# Substitutions in an antibody Fv directed at a phage structural protein

The starting design was an antibody Fv that the model could not place reliably on its target, a virion structural protein from an unclassified Caudoviricetes phage (possibly a single domain). All structures and binding effects here were computed, and experiments might show otherwise. Residues are numbered sequentially along each chain, not by an antibody scheme.

Target: MSWILATIVSTGAIGELPVVKEEEVSVSSIEVCRAIIDQHSSLYTRNNWNISYHRGDNSELHVINTNRTTKIIFVCKEKK

Starting design: VH: DVQLQESGPSLVKPSQTLSLTCSVTGDSITSDGWSWIRKFPGNRLEYMGYVDTNGDTYYNPSLKSRISITRDTSKNQYYLDLNSVTTEDTATYYCANVFLDYWGQGTLVTVSA VL: DIVLTQSPATLSVTPGNSVSLSCRASQSVSSELHWYQQKSHESPRLLIKYASIRVSGIPSRFRGRGRGTRFRLSINSVETEDFGMYFCQQDLFFPYTFGGGTKLEIK

The two are predicted to dock like this:
């Protein structure tokens, strides 16, 4: 029925234990969640991050900066 | 529709270099990162390493600098070179994107004298 | 390296019954734990990402749950096409690692 935008932020050098932060924000619909993820996809593309964007029932965006110190995952989840 | 296909020799002698090619169709290899994974006899999977969208490489320390992953953006291909192989390198080798949601069909490489 | 321990190693089931597969990580991987199916002579197929998110096209009888060090994959009403190997995989800490697998076979 309701939807969550989940954000997972991992910071730290490759090969080291990263600091991980997770947030979940309620959103009113999958369409709202996808619109937010679309905005992030545009932002990180313009800033030359490495991205992977999978549009589907649970839209998902993975971004990692060029020196691999930050990885961010945005995902739409249906709330049970 | 992204597709990956491994190619290369199925038999390599010990001490030689194992060289494989992954051909990518349906997307540019500069829009994602690309991995090599291998599956040993007995169903053990090992993540070997990847090349990111900037061409930087990251290797499993277990391979101790024997590994090299490169790409040719004009051919839309990326490559695995594994130096100084032994019979313990016998495995099915897979190419995949870095997020492991697109996989090639795999190629068995046997290392035998 | 993060060790992922899957249990049981083999799970025999009659089609129509439900099963649960376990994956335990040697240290917390948060929710960055993914499940793959691999049938004979095929490449791995991603089923569940981030512990609980079904990939598009995966039947709803597959459900994942867990966080931290303990994860489960449930298959409700197993169908004949579900038999094969199942692997968990983590990608929070490099090198990324896989579990040893659970073989799901017909009883």
């Amino acid at each position: 029925m309701s939807w969550i935008l989940a954000t997972i932020v991992s910071t730290g050098a490759i090969g080291e234990l990263p600091v991980v932060k997770e947030e979940e924000v309620s959103v009113s619909s999958i369409e709202v969640c996808r619109a937010i993820i679309d905005q992030h996809s545009s932002l990180y593309t313009r800033n030359n991050w490495n991205i992977s964007y999978h549009r589907g029932d649970n839209s998902e965006l993975h971004v990692i900066n060029t020196n691999r110190t930050t990885k961010i995952i945005f995902v739409c989840k249906e709330k049970k | 529709d992204v597709q990956l296909q491994e190619s290369g020799p199925s038999l390599v002698k010990p001490s030689q270099t194992l060289s494989l090619t992954c051909s990518v169709t349906g997307d540019s290899i500069t829009s994602d990162g690309w991995s090599w994974i291998r599956k040993f006899p007995g169903n053990r999977l090992e993540y070997m390493g990847y090349v990111d969208t900037n061409g930087d490489t990251y290797y499993n320390p277990s391979l101790k600098s024997r590994i090299s992953i490169t790409r040719d953006t004009s051919k839309n291909q990326y490559y695995l070179d594994l130096n100084s192989v032994t019979t313990e390198d016998t495995a099915t080798y897979y190419c995949a994107n870095v997020f492991l949601d697109y996989w090639g069909q795999g190629t068995l490489v046997t290392v035998s004298a | 390296d993060i060790v992922l321990t899957q249990s049981p190693a083999t799970l025999s089931v009659t089609p129509g019954n439900s099963v649960s597969l376990s994956c335990r990580a040697s240290q917390s991987v948060s929710s960055e734990l993914h499940w793959y199916q691999q049938k004979s002579h095929e490449s791995p197929r991603l089923l569940i990402k981030y512990a609980s998110i079904r990939v598009s096209g995966i039947p709803s009888r597959f459900r994942g749950r867990g966080r931290g060090t303990r994860f489960r994959l449930s298959i409700n009403s197993v169908e004949t096409e579900d038999f094969g190997m199942y692997f968990c995989q983590q990608d929070l800490f490099f090198p990324y690692t896989f579990g040893g697998g659970t073989k799901l076979e017909i009883k």

## Heavy phenylalanine 99 to leucine

Changing heavy phenylalanine 99 to leucine, in CDR-H3, was predicted to weaken binding. Neither version had a dependable placement, so contacts could not explain the difference. The starting design was kept.

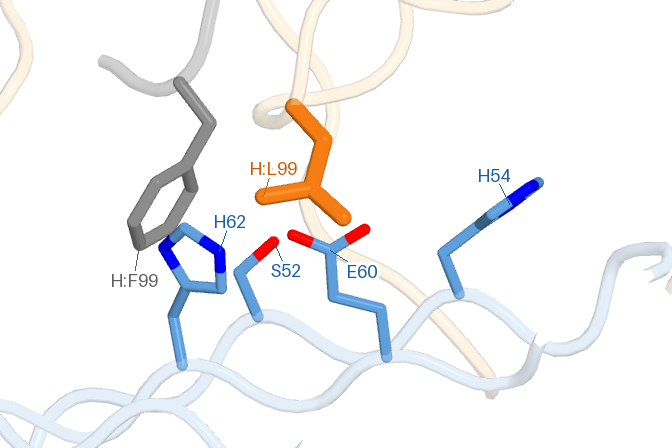
Heavy phenylalanine 99 to leucine near target Ser52, His54, Glu60 and His62, with the old side chain gray, the new one orange and target residues blue. Each close-up shows one of several predicted models, with close polar atoms joined by dashes; the discussion ignores those that don't recur across predictions.

## Heavy tyrosine 58 to aspartate, heavy aspartate 101 to histidine, light serine 30 to leucine

Heavy tyrosine 58 to aspartate, heavy aspartate 101 to histidine and light serine 30 to leucine were together expected to enhance affinity. A defined interface emerged. In CDR-H2, heavy Asp58 formed a salt bridge with target Arg68. In CDR-H3, heavy His101 lay against target His54 and hydrogen-bonded to target Glu60, which an aspartate might have repelled. In CDR-L1, light Leu30 made nonpolar contact with target Leu17 and Pro18. Their separate contributions were unknown, and all three were carried forward.

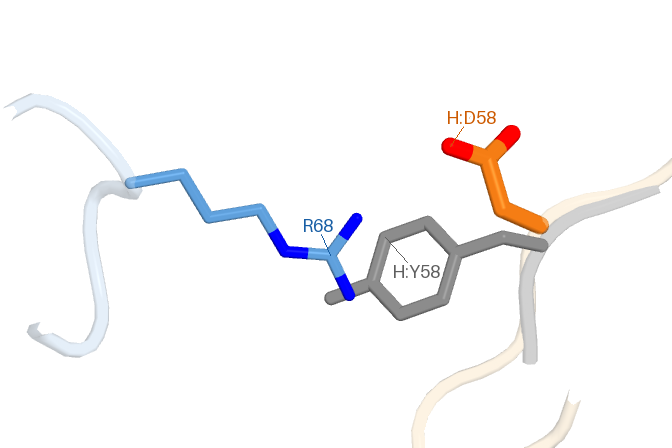
Heavy tyrosine 58 to aspartate beside target Arg68, with the old binder superimposed on the new pose.

## Heavy phenylalanine 99 to threonine, heavy histidine 101 to leucine, light lysine 49 to glutamine

With heavy phenylalanine 99 to threonine, heavy histidine 101 to leucine and light lysine 49 to glutamine, predicted binding was much weaker than for the best design so far, and the placement became uncertain. Heavy Phe99 had rested on target Ser52 and His62. Target Glu60 had received a hydrogen bond from heavy His101 and a salt bridge from Lys49 in the light framework. Removing both partners of this carboxylate may have been costly.

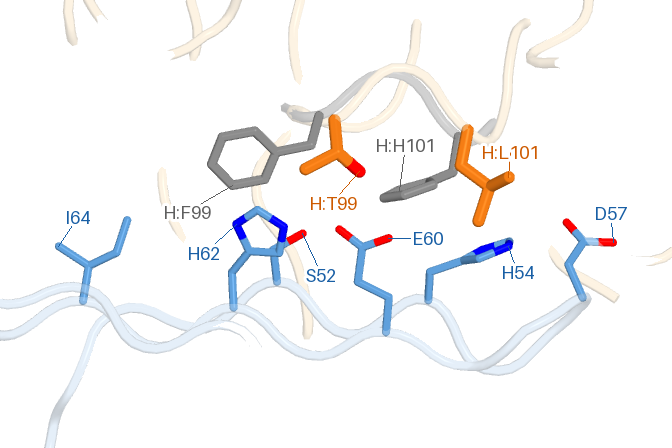
Heavy phenylalanine 99 to threonine and histidine 101 to leucine, overlaid on the earlier pose near target Ser52, His54, Glu60 and His62.

## Heavy aspartate 58 to lysine, light valine 55 to isoleucine, light phenylalanine 93 to leucine

Combining heavy aspartate 58 to lysine, light valine 55 to isoleucine and light phenylalanine 93 to leucine was expected to reduce affinity greatly. No reliable binding mode remained. Light Val55 (CDR-L2) had contacted target Asp57, and light Phe93 (CDR-L3) had covered target Gly15, Glu16 and Leu17. Reversing the charge opposite target Arg68 was a plausible cause, though it was not tested alone.

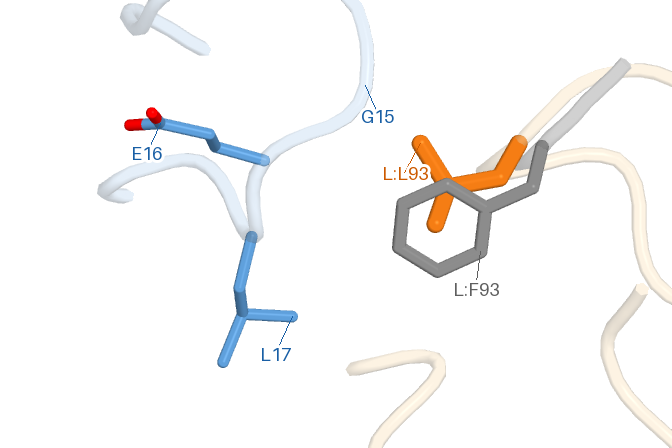
Light phenylalanine 93 to leucine beside target Gly15, Glu16 and Leu17.

## Heavy aspartate 32 to glutamate

Heavy aspartate 32 to glutamate, in CDR-H1, left predicted affinity about the same. The longer side chain hydrogen-bonded to target His54 in place of Ser52, and the binder shifted. Heavy Asp52 and Thr53 gained backbone hydrogen bonds with target Ile51, while salt bridges to target Arg55 and Arg68 and a hydrogen bond to target Asn50 were lost. These changes apparently offset each other, and aspartate was retained.

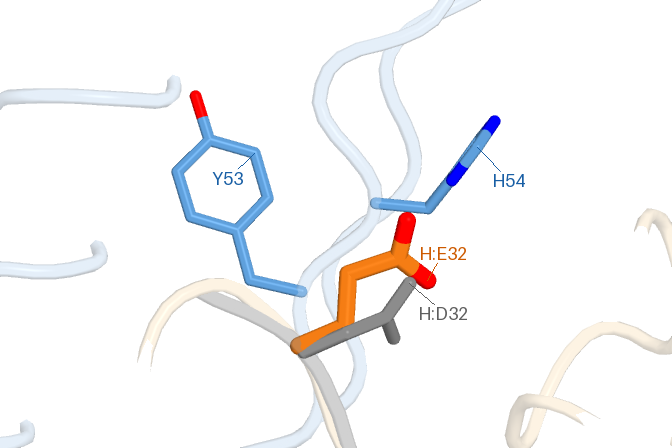
Heavy aspartate 32 to glutamate near target Tyr53 and His54, with the old binder superimposed on the new pose.

## Heavy aspartate 32 to glycine

A design carrying heavy aspartate 32 to glycine was predicted to bind far more weakly, and its position was unresolved. Unlike either acidic residue, glycine had no side chain to reach the target strand bearing Ser52 and His54. It may also have loosened CDR-H1.

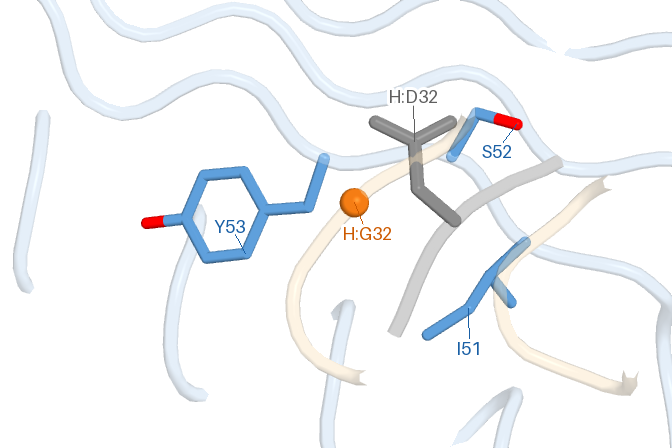
Heavy aspartate 32 to glycine near target Ile51, Ser52 and Tyr53.

## Heavy glycine 33 to proline, light tyrosine 50 to serine, light leucine 92 to tyrosine

Heavy glycine 33 to proline, light tyrosine 50 to serine and light leucine 92 to tyrosine jointly caused a large fall in expected affinity, leaving no well-defined complex. Heavy Gly33 had grazed target Ile51, and light Leu92 had touched target Pro18. Light Tyr50, in CDR-L2, had hydrogen-bonded to target Glu60 and His62 and leaned on Ile73. Backbone restriction, lost contacts or crowding could each have contributed.

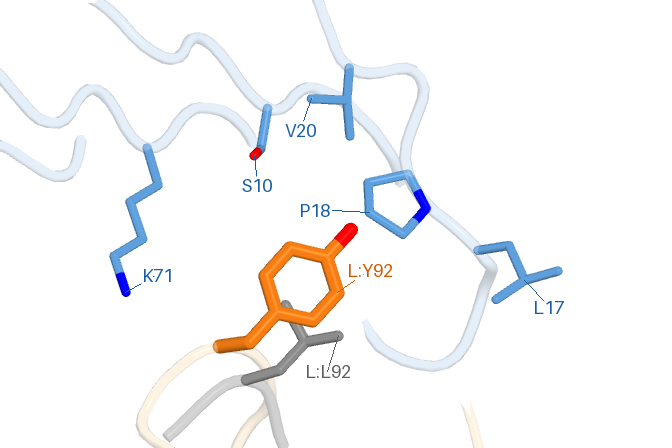
Light leucine 92 to tyrosine near target Ser10, Leu17, Pro18, Val20 and Lys71.

## Heavy tyrosine 50 to threonine

Substituting heavy tyrosine 50 to threonine, in CDR-H2, was expected to reduce affinity. The tyrosine had both lain against target Arg68 and hydrogen-bonded to it, and without it the placement was doubtful. Threonine kept a hydroxyl but was probably too short for either role.

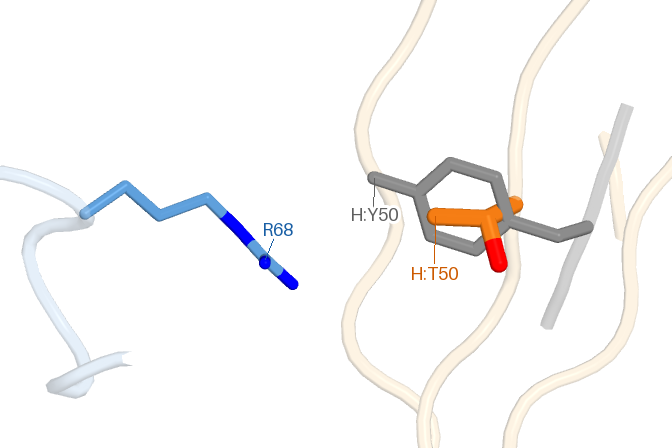
Heavy tyrosine 50 to threonine beside target Arg68.

## Heavy threonine 53 to leucine

Heavy threonine 53 to leucine, also in CDR-H2, gave much weaker predicted binding and no settled orientation. The threonine had hydrogen-bonded to target Asn50 and the backbone of Ile51. A bulkier side chain without a hydroxyl probably fitted poorly against this polar stretch.

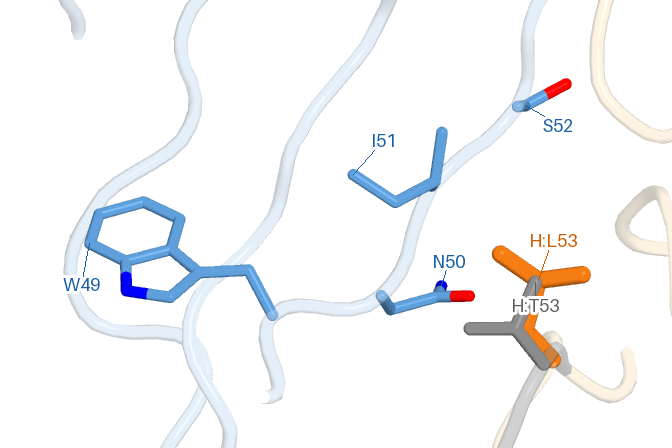
Heavy threonine 53 to leucine near target Trp49, Asn50, Ile51 and Ser52.

## Heavy aspartate 32 to phenylalanine, asparagine 54 to arginine, phenylalanine 99 to histidine

The design with heavy aspartate 32 to phenylalanine, asparagine 54 to arginine and phenylalanine 99 to histidine was predicted to bind much more weakly and could not be placed reliably. Larger residues replaced heavy Asp32 and Asn54, which had hydrogen-bonded to target Ser52 and Asn50 respectively, and the ring against target His62 became more polar. These effects could not be separated.

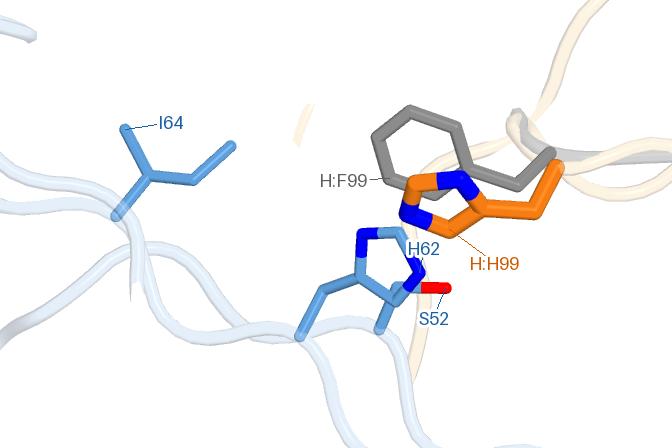
Heavy phenylalanine 99 to histidine, overlaid on the earlier pose near target Ser52, His62 and Ile64.

## Heavy aspartate 32 to glutamate, tyrosine 50 to phenylalanine, phenylalanine 99 to tryptophan

Heavy aspartate 32 to glutamate, tyrosine 50 to phenylalanine and phenylalanine 99 to tryptophan were expected to reduce affinity sharply in combination. The binding mode became uncertain. Glutamate alone had been tolerated, so likelier causes were the missing hydroxyl opposite target Arg68 or the larger ring against target Ser52 and His62.

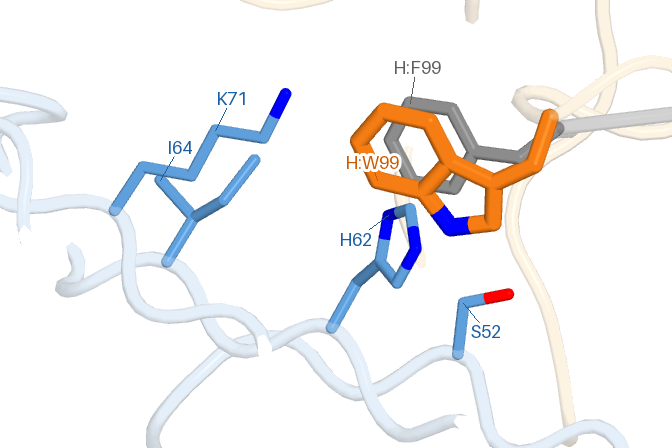
Heavy phenylalanine 99 to tryptophan near target Ser52, His62, Ile64 and Lys71.

## Heavy phenylalanine 99 to leucine, with Asp58, His101 and light Leu30 present

On this background, heavy phenylalanine 99 to leucine was predicted to bind far more tightly. Leucine kept the contacts with target Ser52 and His62 and added Tyr53, His54 and Glu60. The binder shifted, bringing heavy Val98 against target Ser52, heavy Asp58 against Arg68 and light Leu30 against Ile8. Heavy Asp27 and Asp32 lost their bonds to target Arg55 and Ser52.

The smaller, branched side chain probably let CDR-H3 sit closer to the target's strands. The same substitution had lowered predicted affinity in the starting design, so its benefit apparently depended on the earlier changes. This became the best design so far.

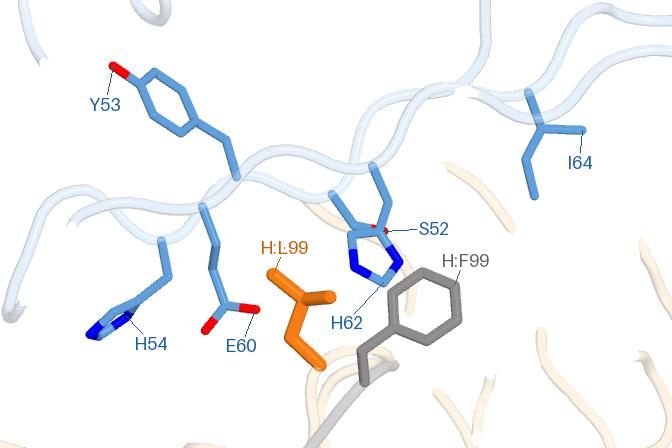
Heavy phenylalanine 99 to leucine among target Ser52, Tyr53, His54, Glu60, His62 and Ile64.

## Light tyrosine 50 to serine

Made alone, light tyrosine 50 to serine lowered expected affinity. Serine still hydrogen-bonded to target Glu60, but lost the bond to His62 and the ring's contacts with Ile73 and Val75. Heavy Leu99 and His101 also lost contact with target Glu60. Light Ser31 gained a hydrogen bond to target Lys77, but like charges approached: light Glu32 to target Glu60, and light Arg67 to target Lys77. The ring evidently supplied more than a hydroxyl could, and tyrosine was kept.

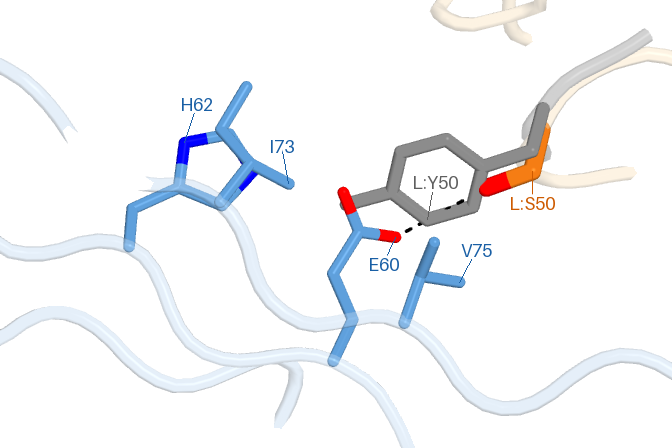
Light tyrosine 50 to serine near target Glu60, His62, Ile73 and Val75.

## Heavy threonine 57 to leucine, valine 98 to glutamine, histidine 101 to leucine

Predicted binding fell steeply with heavy threonine 57 to leucine, valine 98 to glutamine and histidine 101 to leucine, and the interface was no longer defined. Heavy Thr57 had only brushed target Arg68, while heavy Val98 had rested on target Ser52. Leucine at heavy 101 again could not hydrogen-bond to target Glu60, but its effect was never isolated.

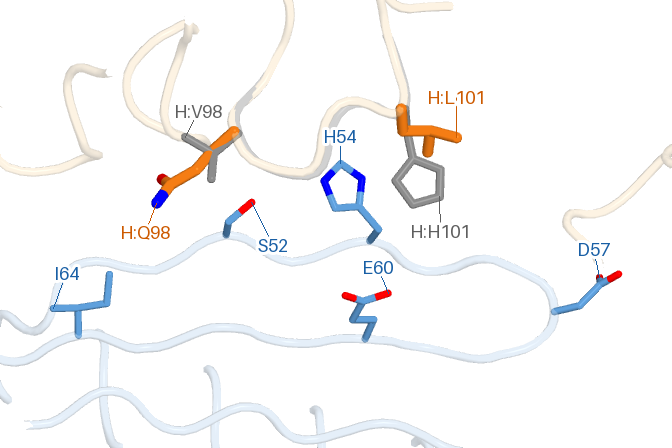
Heavy histidine 101 to leucine and valine 98 to glutamine near target Ser52, His54, Asp57, Glu60 and Ile64.

## Light glutamate 32 to alanine

Light glutamate 32 to alanine, in CDR-L1, was expected to enhance affinity. Glutamate had pressed against target Ile8 and Ile73, whereas alanine made only marginal contact with Ile73. Removing a charge from this hydrophobic patch, not far from target Glu60, probably helped. Light Leu30 gained contacts with target Lys21 and Glu22, and heavy Asn54 bonded to the backbone of target Trp49. Light Lys49 lost some contact with Glu60 but kept its salt bridge. The substitution was retained.

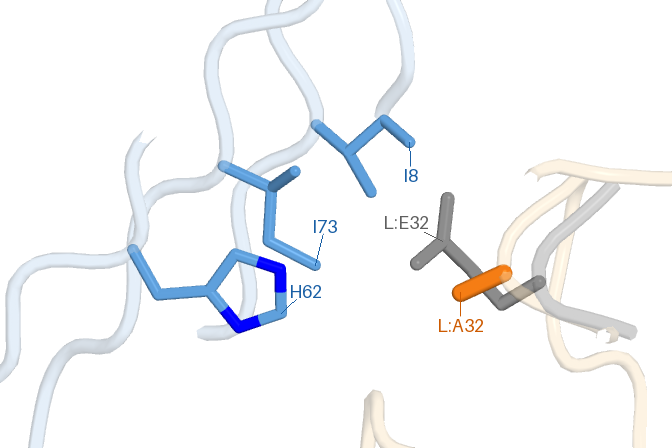
Light glutamate 32 to alanine near target Ile8, His62 and Ile73.

## The resulting design

The best design overall carried heavy Asp58, Leu99 and His101 with light Leu30 and Ala32. Its interface was modelled with confidence, and it was predicted to bind far more tightly than the starting design.

Final design: VH: DVQLQESGPSLVKPSQTLSLTCSVTGDSITSDGWSWIRKFPGNRLEYMGYVDTNGDTDYNPSLKSRISITRDTSKNQYYLDLNSVTTEDTATYYCANVLLHYWGQGTLVTVSA VL: DIVLTQSPATLSVTPGNSVSLSCRASQSVLSALHWYQQKSHESPRLLIKYASIRVSGIPSRFRGRGRGTRFRLSINSVETEDFGMYFCQQDLFFPYTFGGGTKLEIK

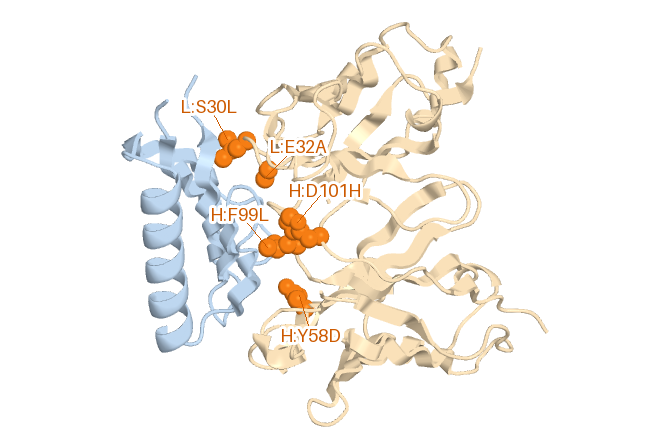
The final complex, with the target pale blue, the binder pale orange and side chains differing from the start as orange spheres.

## What the predictions favored

On the target's strands, the predictions favored a compact hydrophobic residue, leucine at heavy 99, against Ser52, His54 and His62. Target Glu60 was best served by positive or hydrogen-bonding partners: light Lys49, light Tyr50 and heavy His101. The nonpolar surface formed by target Ile8, Val20, Ile73 and Val75 suited light Tyr50, Leu30, Leu92 and Phe93, with a small uncharged residue at light 32.

At the loop residue Arg68, the favored arrangement was heavy Asp52 and Asp58 alongside heavy Tyr50, with small polar residues at heavy 53 and 54 near target Asn50.

The predictions argued against shortening either Tyr50, placing leucine at heavy 53 or glycine at heavy 32, and keeping glutamate beside the target's isoleucines. Lysine facing target Arg68 and removal of Glu60's partners also appeared unfavorable, although that evidence came only from combined substitutions.